Student: The target is a thioesterase domain-containing protein from Actinomycetes, possibly just one domain of it.

Target sequence: MPSSPEADPAVAIPPTVSAPFDVELGLEFTELTADGARAQLEVKPKHLQPMGLVHGGVYCSMVESMASMAAFTWLSTRGGGGVVGVNNSTDFLRAISSGTVYGTAEPLHRGRRQQLWLVVITDDADHVIARGQVRLQNLEAPPSDG

Starting minibinder: MSRRQQEAVDYFEMLIRENNLSELTQYRLGYILAAALGAIESGDDDPSRAAVVRNFKRKVDYVVRRAQ

Predicted structure:
């Protein structure tokens, strides 16, 4: 299977330029194309809620970041300006307290005005941990400087 | 990394080097660059990839102008 060029950190700027929030979260994109994204996050003590399970907000944040980045990438093939999230609906399906979680984003709808993206988060054993959908509003490109 | 991706990276690095940009502005440029790199990789041919680079340059130029 072909490997992603973005998986080789020795040859380029890291494939994801990390948002400050994604840095704090520990989210690392491993693949980003117009048709999808992959990312991972190693669970650390800061991610845990008081009972010692990964806080659902971590998954909401992963879902939001992955969907936004993938949607923006696709829109960039269309000459658009940017995207802004307008709804995030994430279900938390399996409690965990450690390990690495993996996200995969895929498009459900890519329209002129809005996009809808599905993000599925799994553990090392491919158990589904969380599943979210994000609806995004497309923004127009800035005017040409004429 | 493809030639068009390198072109986008080079332009980004030039903007960072030639301007005294805040950390927030540098993040915004990097965010736009990441999307451009993914979009270029998804392109089917050179004209499509060139259009993505042009769109990228327009967006980052706009951000830099507004930051000054």
């Amino acid at each position: 299977m072909p490997s992603s060029p973005e998986a080789d950190p020795a040859v380029a700027i890291p494939p994801t330029v990390s948002a400050p929030f994604d840095v704090e979260l520990g989210l690392e994109f491993t693949e980003l194309t117009a048709d999808g994204a992959r990312a991972q996050l190693e669970v650390k003590p800061k991610h845990l809620q008081p009972m010692g399970l990964v806080h659902g907000g971590v998954y909401c944040s992963m879902v939001e970041s992955m969907a936004s980045m993938a949607a923006f990438t696709w829109l960039s093939t269309r000459g658009g300006g940017g995207v802004v999230g307008v709804n995030n609906s994430t279900d938390f399906l399996r409690a965990i307290s450690s390990g690495t979680v993996y996200g995969t984003a895929e498009p459900l709808h890519r329209g002129r005005r809005q996009q809808l993206w599905l993000v599925v988060i799994t553990d090392d054993a491919d158990h589904v941990i969380a599943r979210g959908q994000v609806r995004l509003q497309n923004l127009e490109a800035p005017p040409s400087d004429g | 990394m493809s030639r068009r991706q390198q072109e986008a990276v080079d332009y980004f690095e030039m903007l960072i080097r030639e301007n005294n940009l805040s950390e927030l502005t540098q993040y915004r440029l990097g965010y736009i660059l990441a999307a451009a790199l993914g979009a270029i990789e998804s392109g089917d041919d050179d004209p499509s990839r060139a259009a993505v680079v042009r769109n990228f340059k327009r967006k980052v130029d706009y951000v830099v102008r507004r930051a000054q």

Tutor: All structures here, and all verdicts on whether binding rises, falls or holds, are computed rather than measured.

Student: E41D/R58Y in the binder: keep or toss, binding-wise?

Tutor: Toss; predicted binding falls far below that of the parent sequence, meaning the best design so far. Glu41 in helix 2 grazes the target's Leu32 and Thr33, while Arg58 in helix 3 hydrogen-bonds to its Ser144. Shortening the acid or losing arginine's flexible reach could be responsible, but the variant cannot be placed reliably.

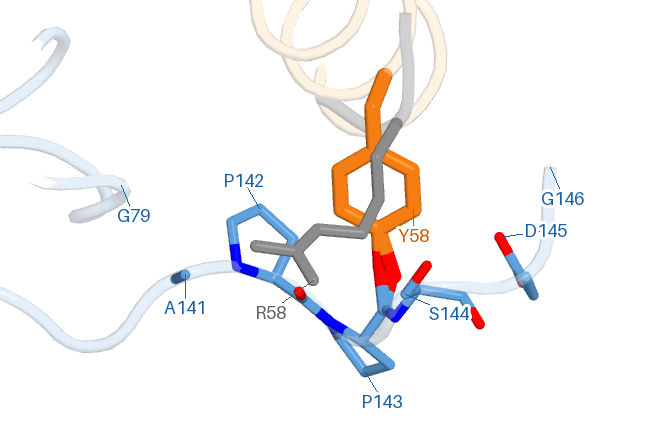
R58Y near the target's Pro142, Ser144 and Asp145, with the old side chain gray, the new one orange and target residues blue. Here and below, any dashes link polar atoms that lie close in one sampled model; the text goes by what most predictions agree on, which may be fewer bonds.

Student: Does Y27F/S42G gain or lose affinity relative to the parent sequence?

Tutor: Neither; predicted affinity is conserved, so the parent stays. In helix 2, Phe27 keeps tyrosine's contacts with the target's Ser18 and Pro20, though not Ala19. Gly42 gives up serine's hydrogen bond to the target's Ala34 backbone, and the binder's Ala39 leaves the target's Thr77. Both hydroxyls appear dispensable in this combination.

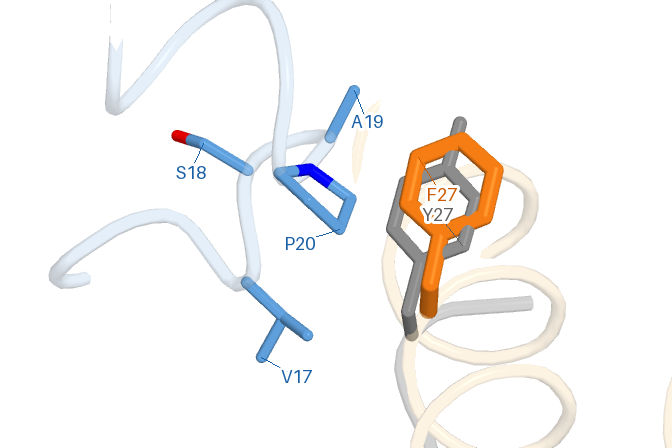
Y27F beside the target's Ser18, Ala19 and Pro20.

Student: Is complex formation favoured or disfavoured by V9S?

Tutor: Strongly disfavoured in the prediction, with no dependable complex emerging. Val9, in helix 1, has no lasting target contact, so the interface doesn't explain this. Perhaps its hydrophobic side chain supports the binder's own fold in a way serine cannot.

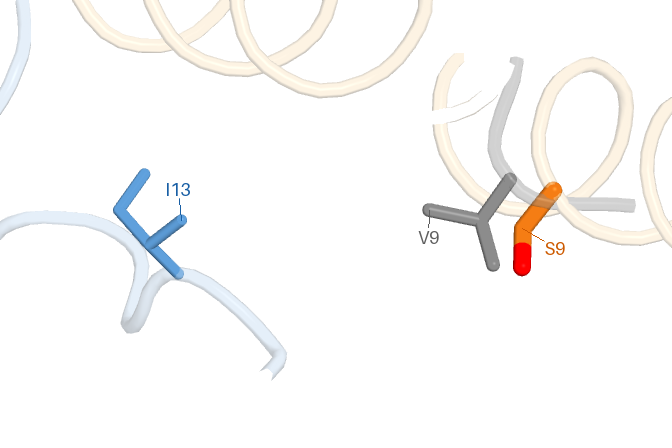
V9S with the target's Ile13.

Student: Would you keep or toss S42N/K59R?

Tutor: Toss; modelled binding worsens. Ser42 hydrogen-bonds to the target's Ala34 backbone. Lys59, in helix 3, hydrogen-bonds to the target's Ser76 and Gly80 backbone and lies against Gly81 and Pro142. Both replacements are bulkier and might fit poorly, but their contacts are uncertain.

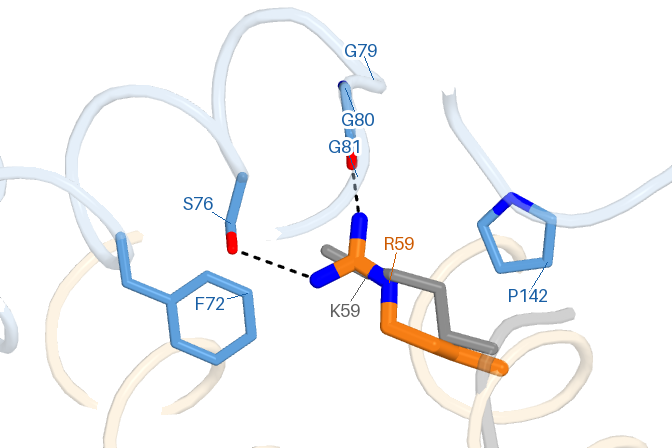
K59R among the target's Ser76, Gly80, Gly81 and Pro142.

Student: Explain whether M1L/K59L gains or loses affinity.

Tutor: It gains predicted affinity and becomes the parent sequence. Leu59 forfeits lysine's hydrogen bonds but keeps the target's Gly81 and Pro142 and adds Phe72, while the binder's Ala39 loses the target's Thr77. A hydrocarbon side chain plausibly suits a site between phenylalanine and proline. However, N-terminal Leu1 also brushes the target's Pro9, unlike methionine, so the credit cannot be separated.

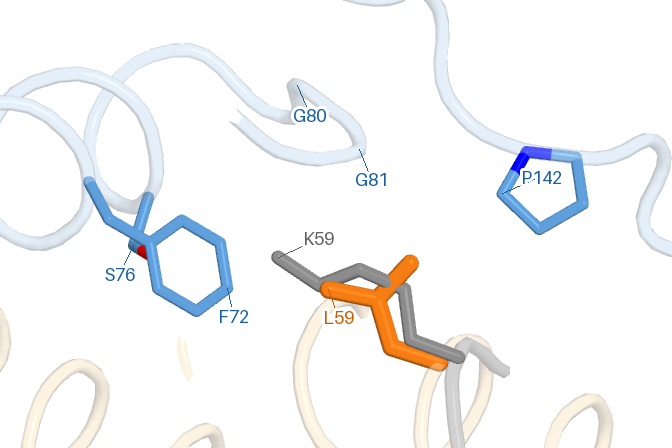
K59L beside the target's Phe72, Gly81 and Pro142.

Student: Does Q26I/Y27D favour or disfavour the complex?

Tutor: It is predicted to disfavour it heavily. In helix 2, Ile26 loses glutamine's faint contact with the target's Thr16. Asp27 retains only the target's Pro20, where tyrosine also covers Ser18 and Ala19. Since the phenylalanine variant holds up, I suspect this patch prefers a broad ring to a short acid, though Ile26 may contribute.

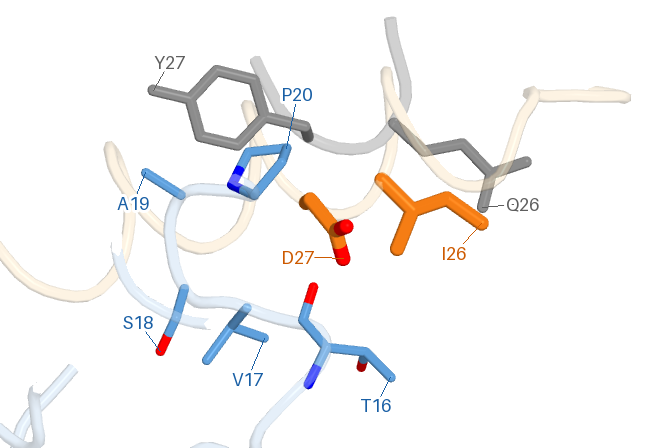
Y27D and Q26I along the target's Thr16 to Pro20.

Student: F12A/L59R: keep or toss?

Tutor: Toss; computed binding drops sharply. In helix 1, Ala12 loses phenylalanine's light touch on the target's Thr16. Arg59 still meets the target's Phe72 and hydrogen-bonds to the Gly81 backbone, but loses Pro142. The binder's Asn55 also loses its hydrogen bond to the target's Gly80 backbone. A bulky charged group may unsettle this site, although Ala12 could share the blame.

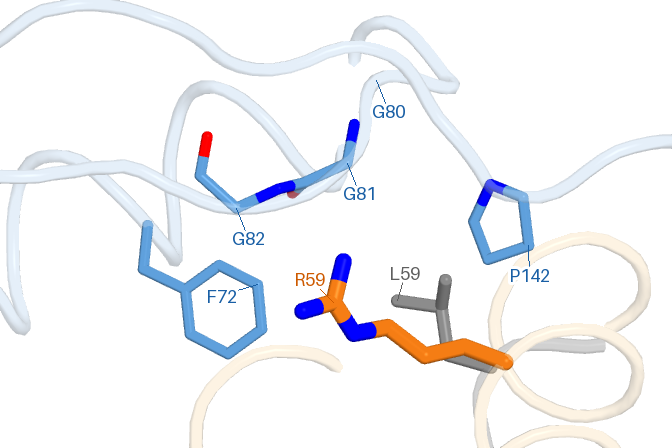
L59R near the target's Phe72, Gly81 and Pro142.

Student: Is affinity gained or lost with E41D/S42A?

Tutor: Much is lost in the prediction, and the binding geometry becomes uncertain. In this parent, Glu41 skims the target's Ala10, Val11 and Thr33. Alanine cannot reproduce Ser42's side-chain hydrogen bond to the target's Ala34, but neither can the glycine tolerated earlier. Suspicion therefore leans toward Asp41, a poor helix former present in both heavy losses involving this position.

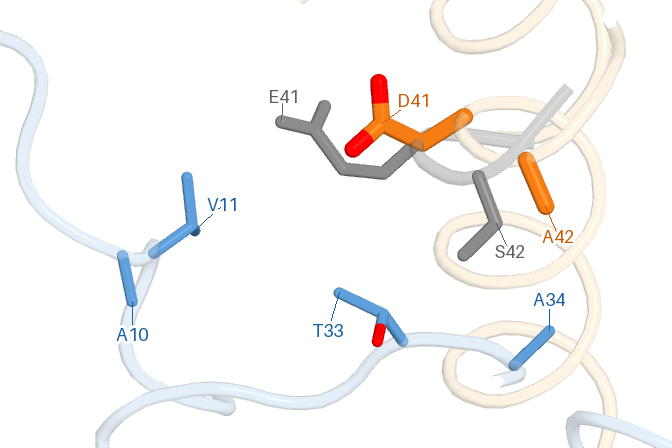
S42A and E41D near the target's Ala10, Val11, Thr33 and Ala34.

Student: Is complex formation favoured or disfavoured by Q5W/A35Y?

Tutor: Strongly disfavoured, with no convincing complex predicted. Gln5 in helix 1 hydrogen-bonds to the target's Ala10 backbone, and Ala35 in helix 2 nestles against its Phe72 and Thr73. Tryptophan may break that bond, and tyrosine probably overfills a space suited to a methyl group.

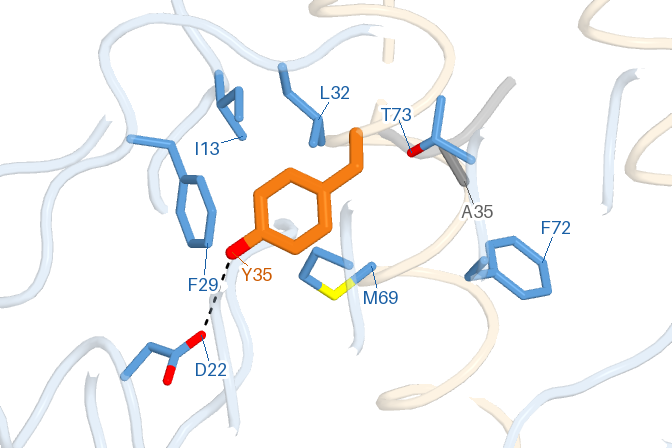
A35Y among the target's Leu32, Met69, Phe72 and Thr73.

Student: And A35Y/Y62V, keep or toss?

Tutor: Toss; expected binding is far worse, and the variant finds no reliable placement. Valine removes the helix 3 ring that rests on the target's Pro142, a favourable pairing in many proteins. Tyr35 features in another large loss, strengthening the case for crowding near the target's Phe72, though it is never tested alone.

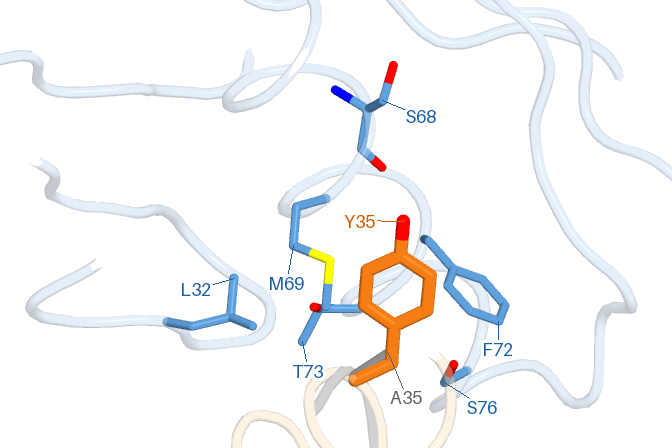
A35Y overlaid on the parent's pose, near the target's Met69, Phe72 and Thr73.

Student: Does G38L/E41G gain or lose affinity?

Tutor: It loses a great deal of predicted affinity and has no trustworthy bound position. Gly38, in helix 2, just brushes the target's Leu32, Thr33, Ala34 and Thr73, so leucine may lack room. Gly41 removes the neighbouring glutamate's light contacts and could also loosen the helix.

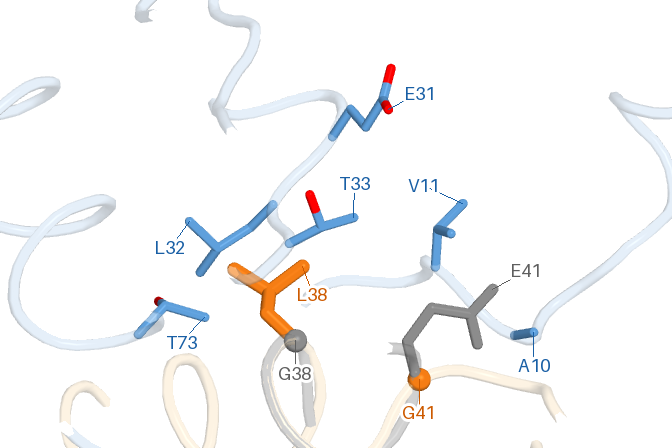
G38L and E41G overlaid on the parent's pose, near the target's Val11, Leu32, Thr33 and Thr73.

Student: Does A39S favour complex formation or disfavour it?

Tutor: The prediction disfavours it strongly. Ala39, in helix 2, sits against the target's Ser76, and serine's contacts cannot be established. Adding just a hydroxyl is enough, perhaps because it becomes buried without a good partner or because serine supports a helix less well.

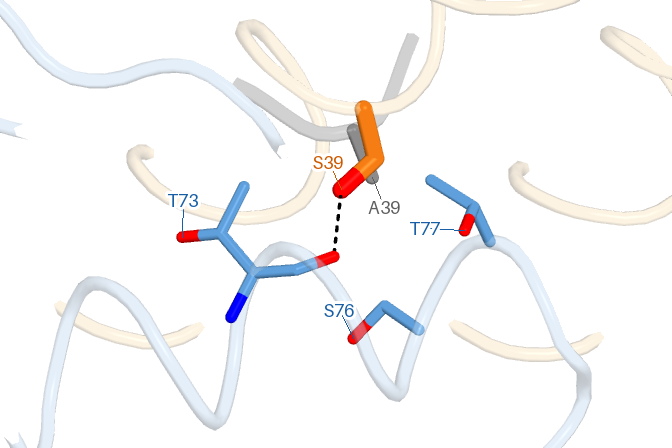
A39S beside the target's Thr73, Ser76 and Thr77.

Student: G30Y/N55G: keep or toss?

Tutor: Toss; modelled binding is much poorer, with no clear bound arrangement. Gly30 in helix 2 lies close to the target's Thr16 and Val17, where tyrosine might collide. Asn55 in helix 3 meets the target's Gly79 and hydrogen-bonds to the Gly80 backbone. Glycine lacks an amide side chain to engage that loop, so either substitution could be responsible.

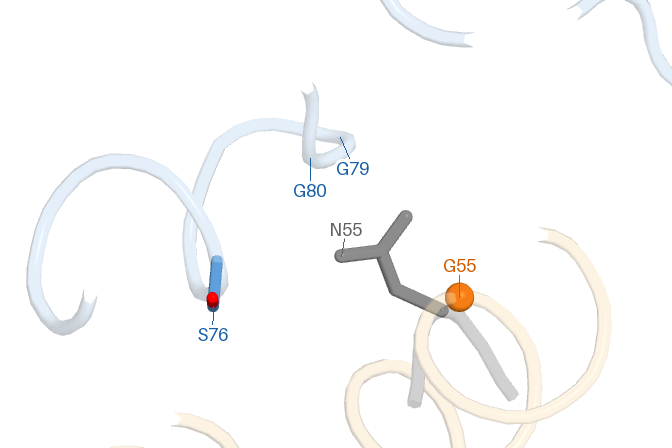
N55G near the target's Ser76, Gly79 and Gly80.

Student: Explain whether G38W/L59E gains or loses affinity.

Tutor: It loses heavily in the prediction, leaving no credible pose. Tryptophan puts even more bulk than leucine at Gly38, close to the target's Leu32 and Thr73. Glutamate brings a charge to where Leu59 meets the target's Phe72 and Pro142. Crowding and the cost of burying charge are both plausible.

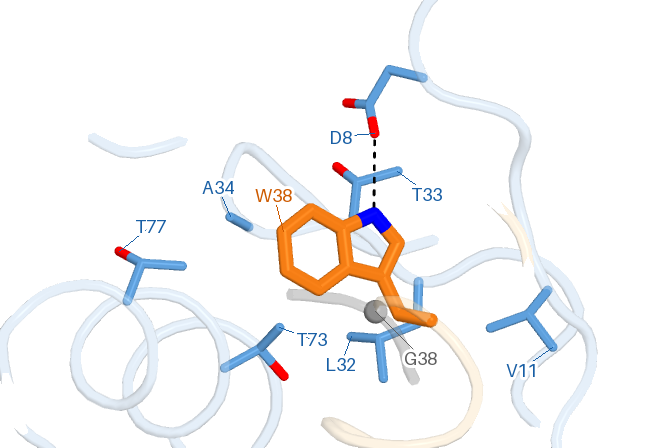
G38W among the target's Leu32, Thr33, Ala34 and Thr73.

Student: Is the complex favoured or disfavoured by G43L?

Tutor: Favoured in the prediction, so this becomes the parent sequence. Gly43, in the loop after helix 2, makes no persistent target contact, whereas leucine reaches the target's Thr77. This substitution alone earns the gain, probably by adding nonpolar contact at an edge with room to spare.

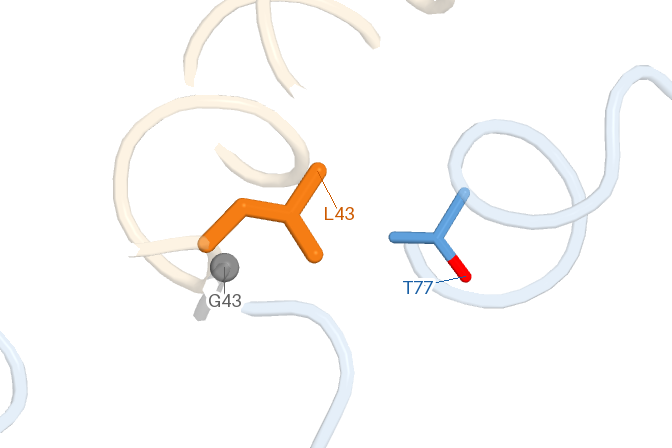
G43L beside the target's Thr77.

Student: Keep or toss Q26K/E41Q?

Tutor: Keep; predicted binding improves, giving a new parent sequence. The contacts don't explain why. Position 26 has no stable target contact before or after, Gln41 loses glutamate's contact with the target's Val11, and the binder's Arg58 leaves the target's Ser144. Both substitutions make the binder more positive, which might suit a target with several acidic residues.

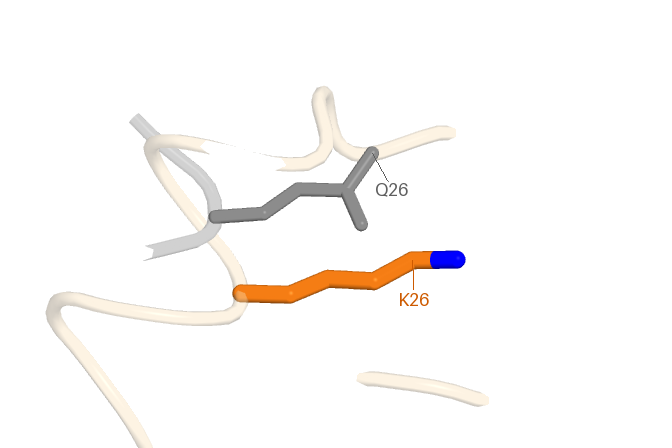
Q26K, with no target residue close enough to draw.

Student: Does E18D/D61N gain or lose affinity?

Tutor: Neither; computed affinity is about the same, and the parent stays. Positions 18 in helix 1 and 61 in helix 3 make no sustained target contact in either form, which probably explains the tolerance. The binder's Arg58 returns to the target's Ser144 without evident benefit.

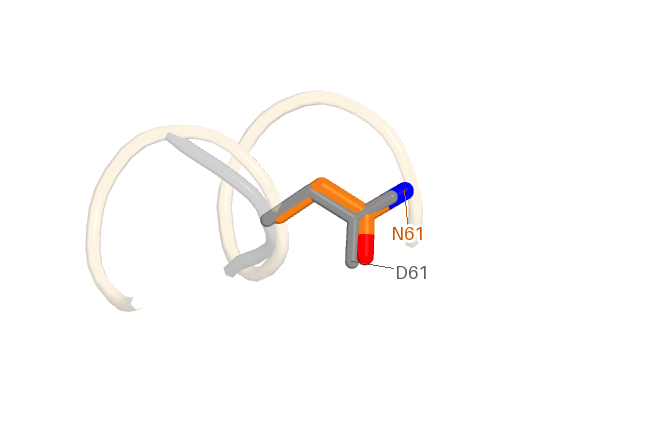
D61N, with no target residue near enough to show.

Student: Is complex formation favoured or disfavoured by F12A/L24Q?

Tutor: Neither; it is predicted to be essentially unaffected, so the parent stays. Ala12 trades a glancing contact with the target's Thr16 for one with Ile13. Position 24 in helix 2 stays off the interface, and the binder's Arg58 again meets the target's Ser144. Tolerance of Ala12 points toward Arg59 as the earlier problem in F12A/L59R, although the parents differ.

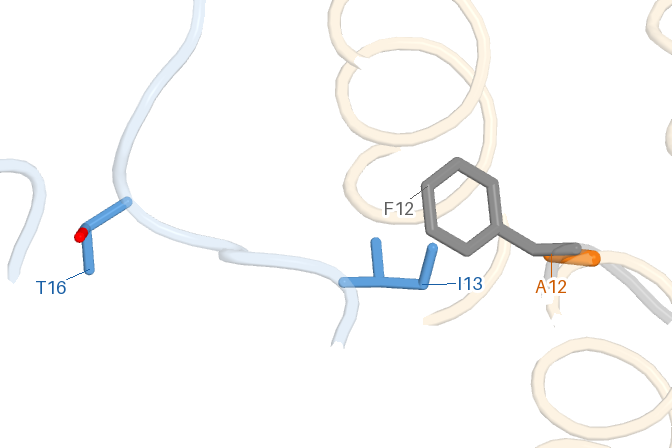
F12A near the target's Ile13 and Thr16.

Student: Which design is best overall?

Tutor: The one carrying M1L/Q26K/E41Q/G43L/K59L. It is predicted to bind far better than the start, with a confidently modelled interface.

Final sequence: LSRRQQEAVDYFEMLIRENNLSELTKYRLGYILAAALGAIQSLDDDPSRAAVVRNFKRLVDYVVRRAQ

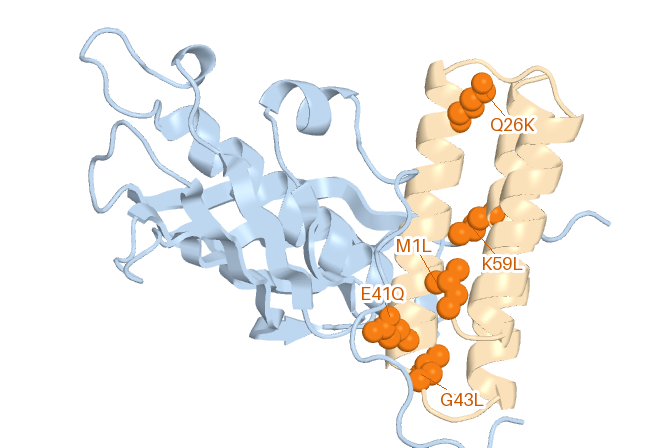
The final complex, with the target pale blue, the binder pale orange and side chains differing from the start as orange spheres.

Student: What does this target want from a binder?

Tutor: The predictions favour nonpolar cover around the target's Phe72, supplied by the binder's Tyr31, Ile32, Ala35 and Leu59. Tyr31 also meets the target's Met69, while Leu59 extends to Gly81, Ala141 and Pro142. Aromatic rings appear to suit binder position 27, over the target's Ser18 to Pro20, and position 62, against its Pro142. Leucine at 43 adds useful contact with the target's Thr77.

Polar contacts lie around this core. The binder's Asn55 and Ser42 hydrogen-bond to the target backbone at Gly80 and Ala34 respectively, though the serine seems optional. The binder's Arg65 forms a salt bridge with the target's Asp145, whose value is untested.

Where helix 2 runs close to the target, the predictions favour small residues: glycine at 30 and 38, and alanine at 35 and 39. They argue against bulk at 30, 35 and 38, aspartate at 27 or 41, and charge at 59, although all that evidence comes from paired substitutions. The most direct warnings are against serine at 39 and at 9, where valine matters despite having no lasting contact with the target.